# Substitutions in a minibinder against a DUF1540 domain-containing protein

The target was a DUF1540 domain-containing protein from Bacillota, possibly a single domain of a longer chain. Its site consisted mostly of loops, with small contributions from helix and strand, and mixed hydrophobic side chains with polar groups and accessible backbone.

Target sequence: MSKINCSVDNCSHNNKGICYANRIDIQGNKATSIEHTACASFLDNSVYSTLTNNTNDNGACSCLCCKVRTCNYNENNLCTLESIKVSPDNKKPNIYSETSCSSFEYK

Starting minibinder, 81 residues: NPREERRKKLQIVFAVAAHEVWNGKPIDEKKIIKQFQSKGVSKKDAEEVINLFLSADEEKRSEIMELFAEGLSVDEIIALQ

Structure prediction before any mutation:
Amino acid sequence: MSKINCSVDNCSHNNKGICYANRIDIQGNKATSIEHTACASFLDNSVYSTLTNNTNDNGACSCLCCKVRTCNYNENNLCTLESIKVSPDNKKPNIYSETSCSSFEYK
Amino acid sequence: NPREERRKKLQIVFAVAAHEVWNGKPIDEKKIIKQFQSKGVSKKDAEEVINLFLSADEEKRSEIMELFAEGLSVDEIIALQ
């Protein structure tokens, strides 16, 4: 299982650069560049302001589903990297399509 | 652009529903509708998006989220179903 490092500071699942979601989905099935990928699990803190943090108390996220079939590191929806990085697309993300897996490499 | 802002808000409504399911929570439709009405999303629009989510299985939900990321509107996505 890949470790998830995240620089999207306004995500409801981010605590000090570590993702605490129960599950991370990386999307962009036909991506040819980093910006075409997305962390579908991103939710802006302001959208979830009335909900408790939906994180596993037992640790960082251990469930990664990568649907980016064009990535060099995707083997049968499993990431072969020991760690990945999720990053914003050079702007303050408000929606999940404004985030990316910056570890992406086109096949 | 008011149309693009509405499209993005409806994309977020769908993402909130998906997030609840991914965290093992039932979807609280009334709470989602109320939250997004304060942000300028009509009850009808929010209900349409939530119904789109509820009518889809997990694979279809992922495909819909990719279509939103490509810039499609709710109406365009529904037409493709």

In the starting complex, binder helix 1 lay against target L43, Y48, I95 and Y96. Helix 2 reached target V47, T50 and L51, while helix 4 met target R23, A40, Y96 and the Q27–N29 loop.

All structures and binding outcomes here were computed, and none has been measured. Each mutant was built on, and compared with, the best design so far, called the parent.

## M65→Y and E66→T

Model output for M65→Y with E66→T: impaired binding to the target. Binder Y65 kept the methionine's packing against target A40 and Y96 and its backbone hydrogen bond to Y96, and also reached Q27. Binder E66 had lain along target Q27–N29 and bonded to the N29 backbone, whereas T66 offered only a hydrogen bond to N29. Reduced contact with that loop may have been the cost, but the substitutions were not separated. Neither was kept.

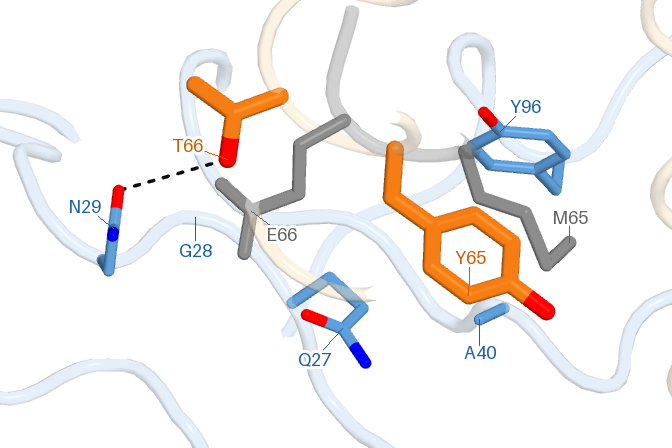
M65→Y and E66→T near target Q27–N29, A40 and Y96, with old side chains in gray, new ones in orange and target residues in blue. Only one of the repeated predictions is pictured each time, with dashes for its possible hydrogen bonds; the text goes by what most predictions agree on, which may be fewer bonds.

## A15→L

A15→L was of interest because it impaired predicted binding. Both side chains rested on target Y96 from helix 1. With leucine, binder H19 gained contact with target S41 and binder F68 with target Y96, but binder Q11 lost target Y96 and S97, and binder Q35 lost its bond to target V47. The extra bulk probably shifted the fit, and alanine stayed.

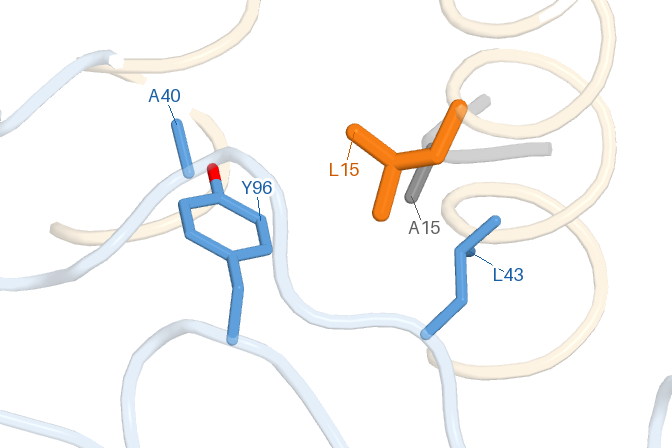
A15→L beside target A40, L43 and Y96.

## S62→Y and M65→I

Per the model, S62→Y with M65→I probably lowered affinity sharply. In the parent's helix 4, S62 hydrogen-bonded to target Q27 and touched K67, while binder M65 lay against target A40 and Y96. The mutant could not be placed reliably on the target, leaving no new contacts to interpret. Either a large ring at 62 or a branched side chain at 65 might have fitted poorly. Both were dropped.

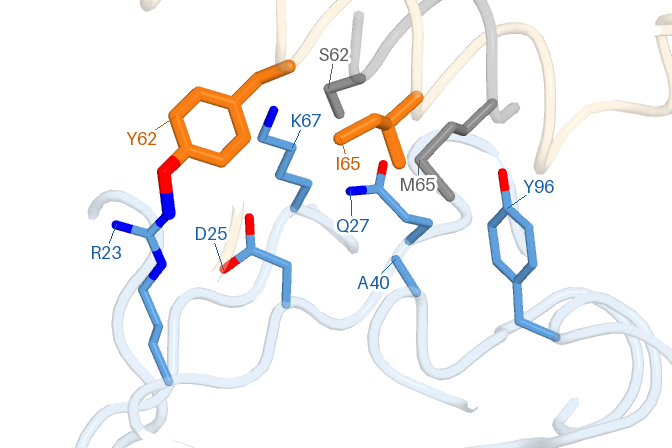
S62→Y and M65→I with target Q27, A40, K67 and Y96.

## E66→D

In simulations of the complex, the E66→D mutant was predicted to bind far more favorably than the parent. Glutamate had packed along target Q27–N29 and hydrogen-bonded to the N29 backbone. Aspartate, one methylene shorter, gave up that packing and bonded to the backbone of both target G28 and N29. Backbone amides are good partners for a carboxylate, and the shorter side chain plausibly positioned it better, with less flexibility to lose. The gain came although binder E58 now sat near the similarly charged target D25. D66 was carried forward.

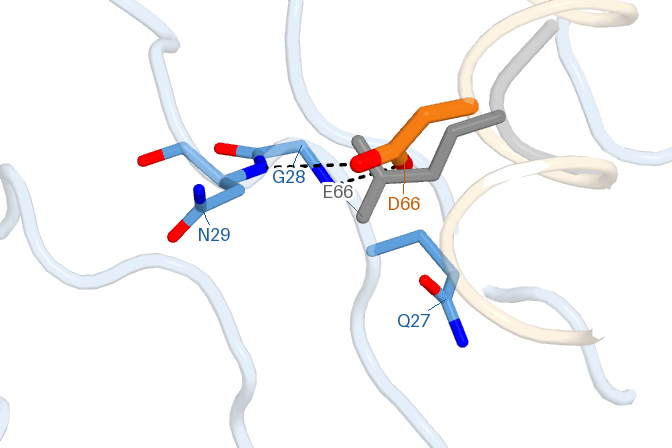
E66→D at target Q27, G28 and N29.

## Q11→E

Model output for Q11→E: greatly impaired binding. From helix 1, glutamine had packed against target I95 and Y96 and hydrogen-bonded to both the side chain and backbone of S97. Glutamate kept all of this except the backbone bond. It lacks glutamine's amide donor and would be costly to desolvate beside hydrophobic residues, which may explain so large an effect. The parent was retained.

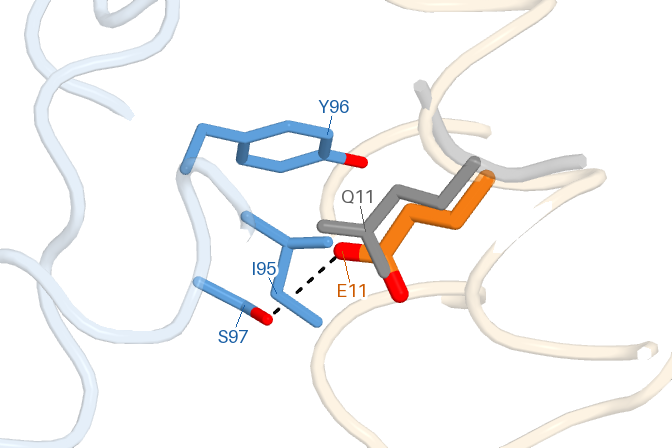
Q11→E beside target I95, Y96 and S97.

## E58→Y

E58→Y merited a look because it weakened computed binding. In helix 4, glutamate had formed a salt bridge with target R23 while lying close to the acidic D25. Tyrosine hydrogen-bonded to both and packed against target R23 and K67. Binder E59 also gained a salt bridge to target K67, and binder K25 a bond to target N54. These additions did not account for the decline, and E58 remained.

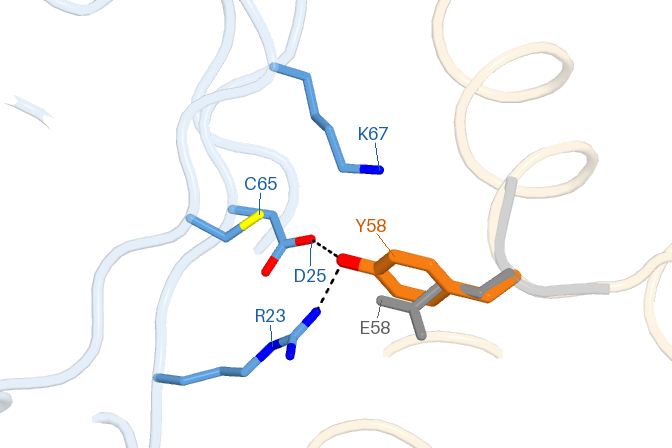
E58→Y among target R23, D25 and K67.

## Q11→W

According to the model, Q11→W probably lowered affinity by a wide margin. Tryptophan still packed against target I95 and Y96 but made no hydrogen bond to S97. Its helix 1 neighbors I12 and A15 lost target I95 and Y96 respectively, while helix 4 picked up contacts with target Q27 and Y96. The large indole seemed to have displaced helix 1, and it was not kept.

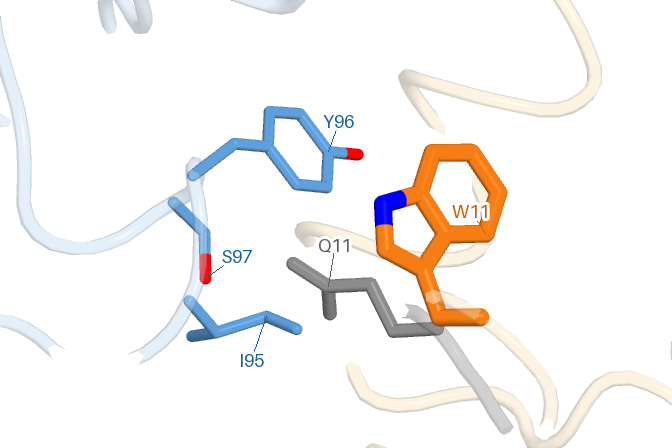
Q11→W with target I95, Y96 and S97.

## Q11→A and Q35→F

In the simulated complex, the mutant carrying Q11→A and Q35→F had more favorable predicted binding than the parent. Binder A11 only grazed target I95 and Y96, and the bonds to S97 were gone. In helix 2, Q35 had bonded to the target V47 backbone and touched L51, whereas F35 packed against both target Y48 and L51, a hydrophobic surface that should suit a phenyl ring. Binder H19 gained a bond to the target A40 backbone, and binder E20 and K25 gained bonds to target N54. This comparison could not divide the credit, and both substitutions were carried forward.

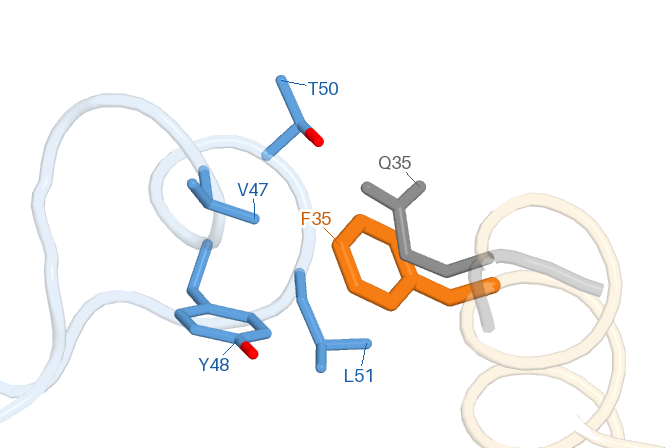
Q35→F near target V47, Y48, T50 and L51.

## I12→M and V16→M

Model output for I12→M with V16→M: essentially unaltered binding. In helix 1, M12 met target Y48 and I95 just as isoleucine had. Binder M16 kept the valine's contact with target L51 and extended to L43 and T52. However, binder E20 lost its bonds to target T52 and N54, and binder F36 lost target L51. Gains and losses may have cancelled, and the parent stood.

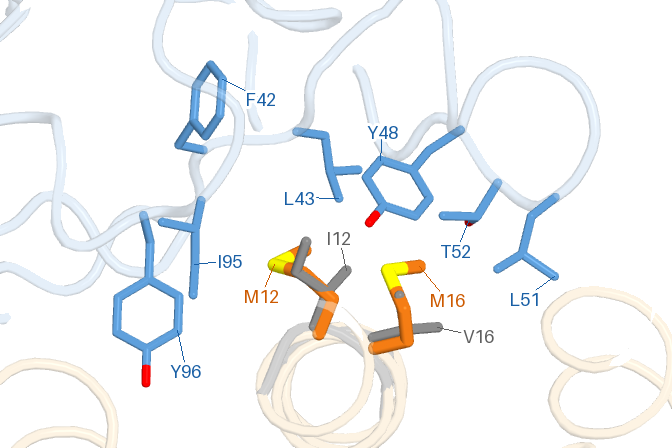
I12→M and V16→M with target L43, Y48, L51, T52 and I95.

## K8→F and A69→Y

K8→F with A69→Y was worth noting because the pair severely impaired predicted binding. In helix 1, F8 preserved the lysine's packing against target I95 but lost its salt bridge to E98. In helix 4, A69 had scarcely reached the target, whereas Y69 bonded to the target E35 backbone and packed against H36 and S97. Binder H19 also changed partners. The lost charge pair was a plausible cause, as was a shift forced by the tyrosine. Neither substitution was kept.

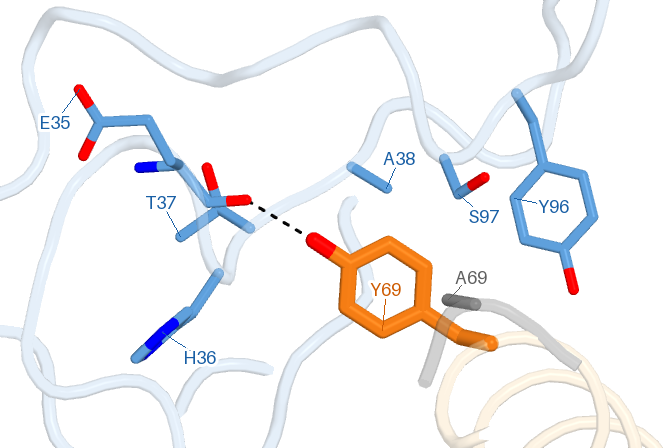
A69→Y near target E35, H36, Y96 and S97.

## A11→Q

Per the model, the reversion A11→Q probably lowered affinity. Glutamine restored the packing against target I95 and Y96 and a hydrogen bond to S97, while binder H19 lost its bond to the target A40 backbone. This isolated position 11: with F35 present, alanine was preferred despite touching less. A small side chain may have let helix 1 settle better, consistent with the glutamate and tryptophan results. A11 stayed.

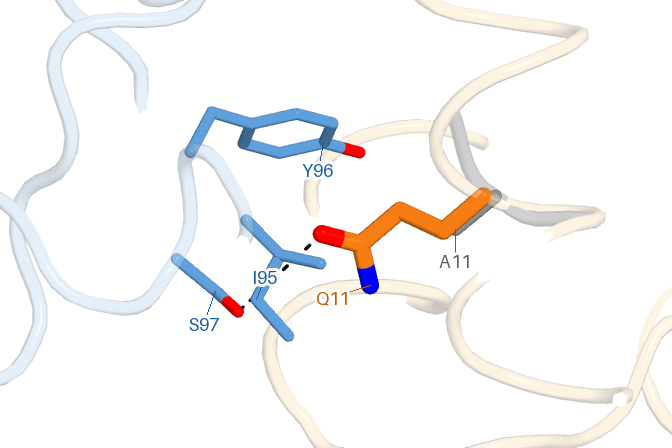
A11→Q beside target I95, Y96 and S97.

## D66→T

In simulations, the D66→T mutant was predicted to bind less favorably than the parent. Aspartate had hydrogen-bonded to target Q27 and the backbone of G28 and N29. Threonine merely brushed target Q27, and binder S62 lost its backbone bond to that residue. A short, neutral hydroxyl apparently could not stand in for the carboxylate, so D66 was retained.

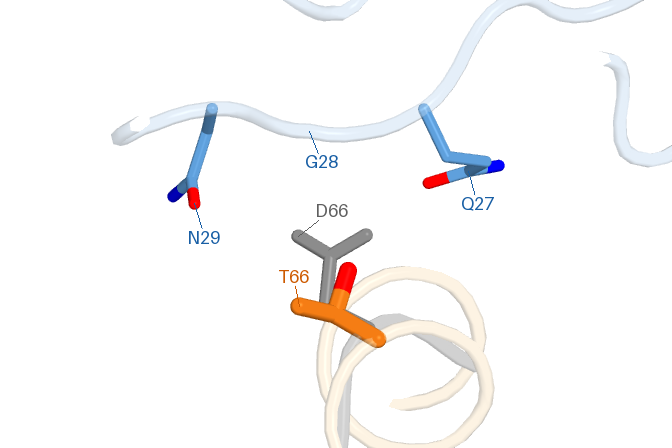
D66→T at target Q27, G28 and N29.

## H19→M

Model output for H19→M: improved binding to the target. From helix 1, histidine had bonded to the target A40 backbone and packed against S41 and L43. Methionine lost the bond, kept the packing and added target N54. Binder K39 came to rest on target V47, although binder E20 lost its bonds to target T52 and N54, and binder K25 its bond to N54. A flexible nonpolar side chain may have fitted around target L43 well enough to outweigh those bonds. M19 was carried forward.

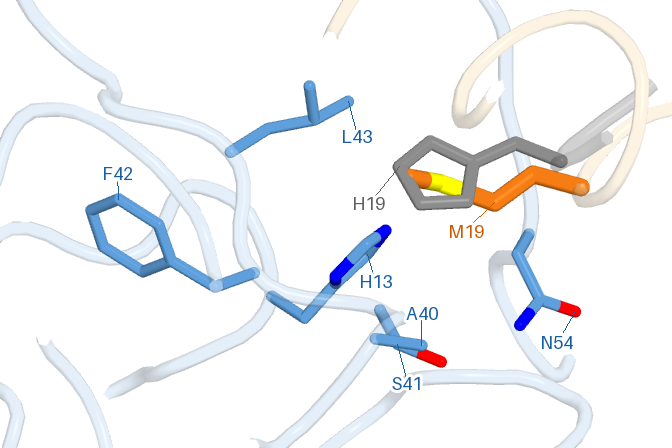
H19→M among target A40, S41, L43 and N54.

## D66→H

D66→H was worth a look because it impaired modelled binding. Histidine made only glancing contact with target Q27–N29 and lost the aspartate's backbone bonds. New packing of binder W22 against target S41 did not compensate. As with threonine, the loop appeared to prefer a compact carboxylate, and D66 remained.

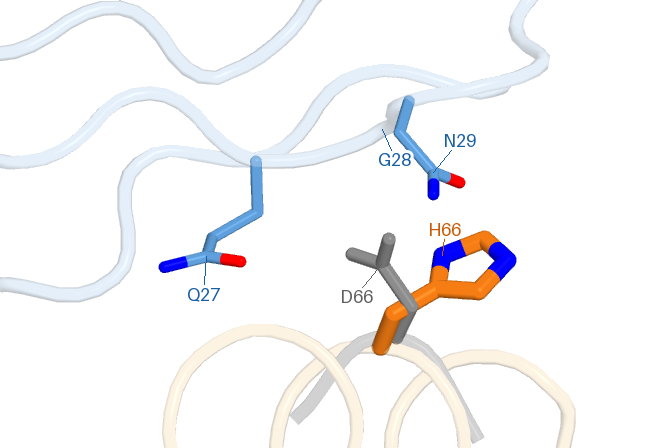
D66→H beside target Q27, G28 and N29.

## F35→Y

By the model's estimate, F35→Y probably lowered affinity. Tyrosine kept the packing against target Y48 and L51 and added a hydrogen bond to the V47 backbone. Binder E20 and K25 gained bonds too, but binder K39 lost target V47 and binder K8 lost its bond to target N94. Accommodating the hydroxyl may have cost more than its bond returned, though the contacts did not settle this. F35 stayed.

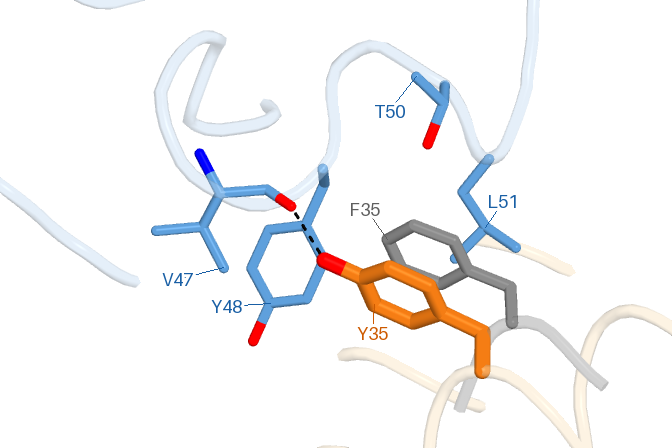
F35→Y with target V47, Y48, T50 and L51.

## F36→V and F68→L

From simulations of the complex, the mutant with F36→V and F68→L was expected to bind far less favorably than the parent. In helix 2, F36 had packed against target Y48, whereas valine made no consistent contact. Position 68 in helix 4 only skimmed target Y96 with either side chain. Binder K8, I12 and K39 also lost contacts with target N94, I95 and V47 respectively. Removing the rings might have disturbed the binder's own packing as well as the interface, but their effects were not separated. Both phenylalanines were retained.

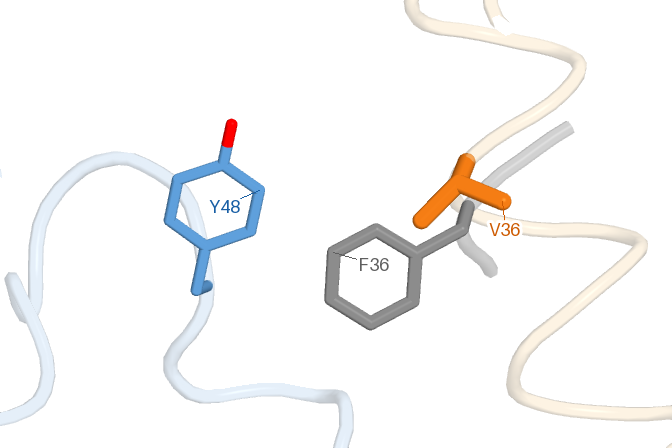
F36→V beside target Y48.

## E58→D

Model output for E58→D: roughly unchanged binding. The shorter acid lost the salt bridge to target R23 and lay just within reach of K67. Binder W22 lost target A40, while binder E20 bonded to target T52 and N54, and binder K25 to the target N53 backbone. Either the salt bridge contributed little or the new bonds offset it. The parent was kept.

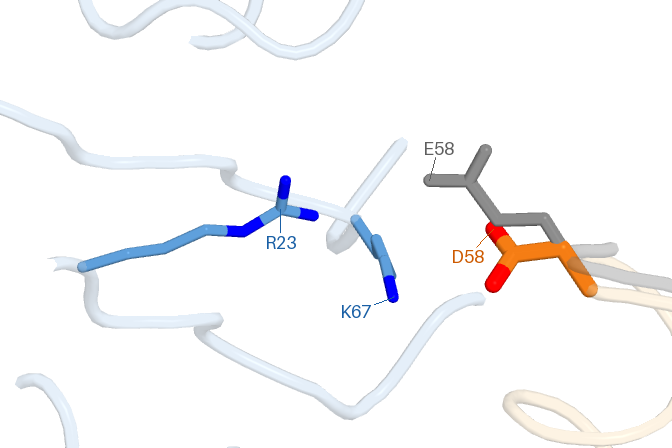
E58→D with target R23 and K67.

## The design with Q11→A, H19→M, Q35→F and E66→D

The best design overall emerged with H19→M and carried these four substitutions. It was predicted to bind far better than the starting minibinder, and its interface was modelled with confidence.

Final sequence: NPREERRKKLAIVFAVAAMEVWNGKPIDEKKIIKFFQSKGVSKKDAEEVINLFLSADEEKRSEIMDLFAEGLSVDEIIALQ

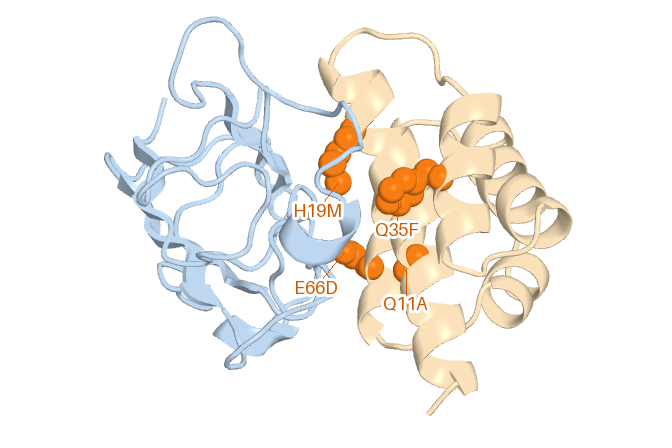
The whole final complex, with the target in pale blue, the binder in pale orange and side chains that differ from the start as orange spheres.

## What the predictions favored

The clearest preference was for aspartate at binder position 66, bonded to the backbone of target G28 and N29. Glutamate, threonine and histidine all fared worse. Elsewhere the predictions favored nonpolar packing, with binder M19 against target S41, L43 and N54, binder F35 against target Y48 and L51, and binder F36 beside it on Y48. Near target Y96, they favored alanine at binder positions 11 and 15.

The rest of the modelled interface paired binder K8 with target I95 and E98, binder W22 with target R23, D25 and A40, binder N23 with target N22, N53 and N54, binder S62 with target Q27, and binder M65 with target A40 and Y96. None of these was varied alone, so keeping them was a cautious default. Binder positions 12 and 16 tolerated methionine together, and position 58 accepted either acid.

The predictions argued against an acid or a large ring at binder position 11, leucine at 15, and tyrosine at 35 or 58. They also went strongly against the paired substitutions at 62 and 65, at 8 and 69, and at 36 and 68. Added contacts alone were a poor guide, since several mutants gained them and still lost predicted affinity.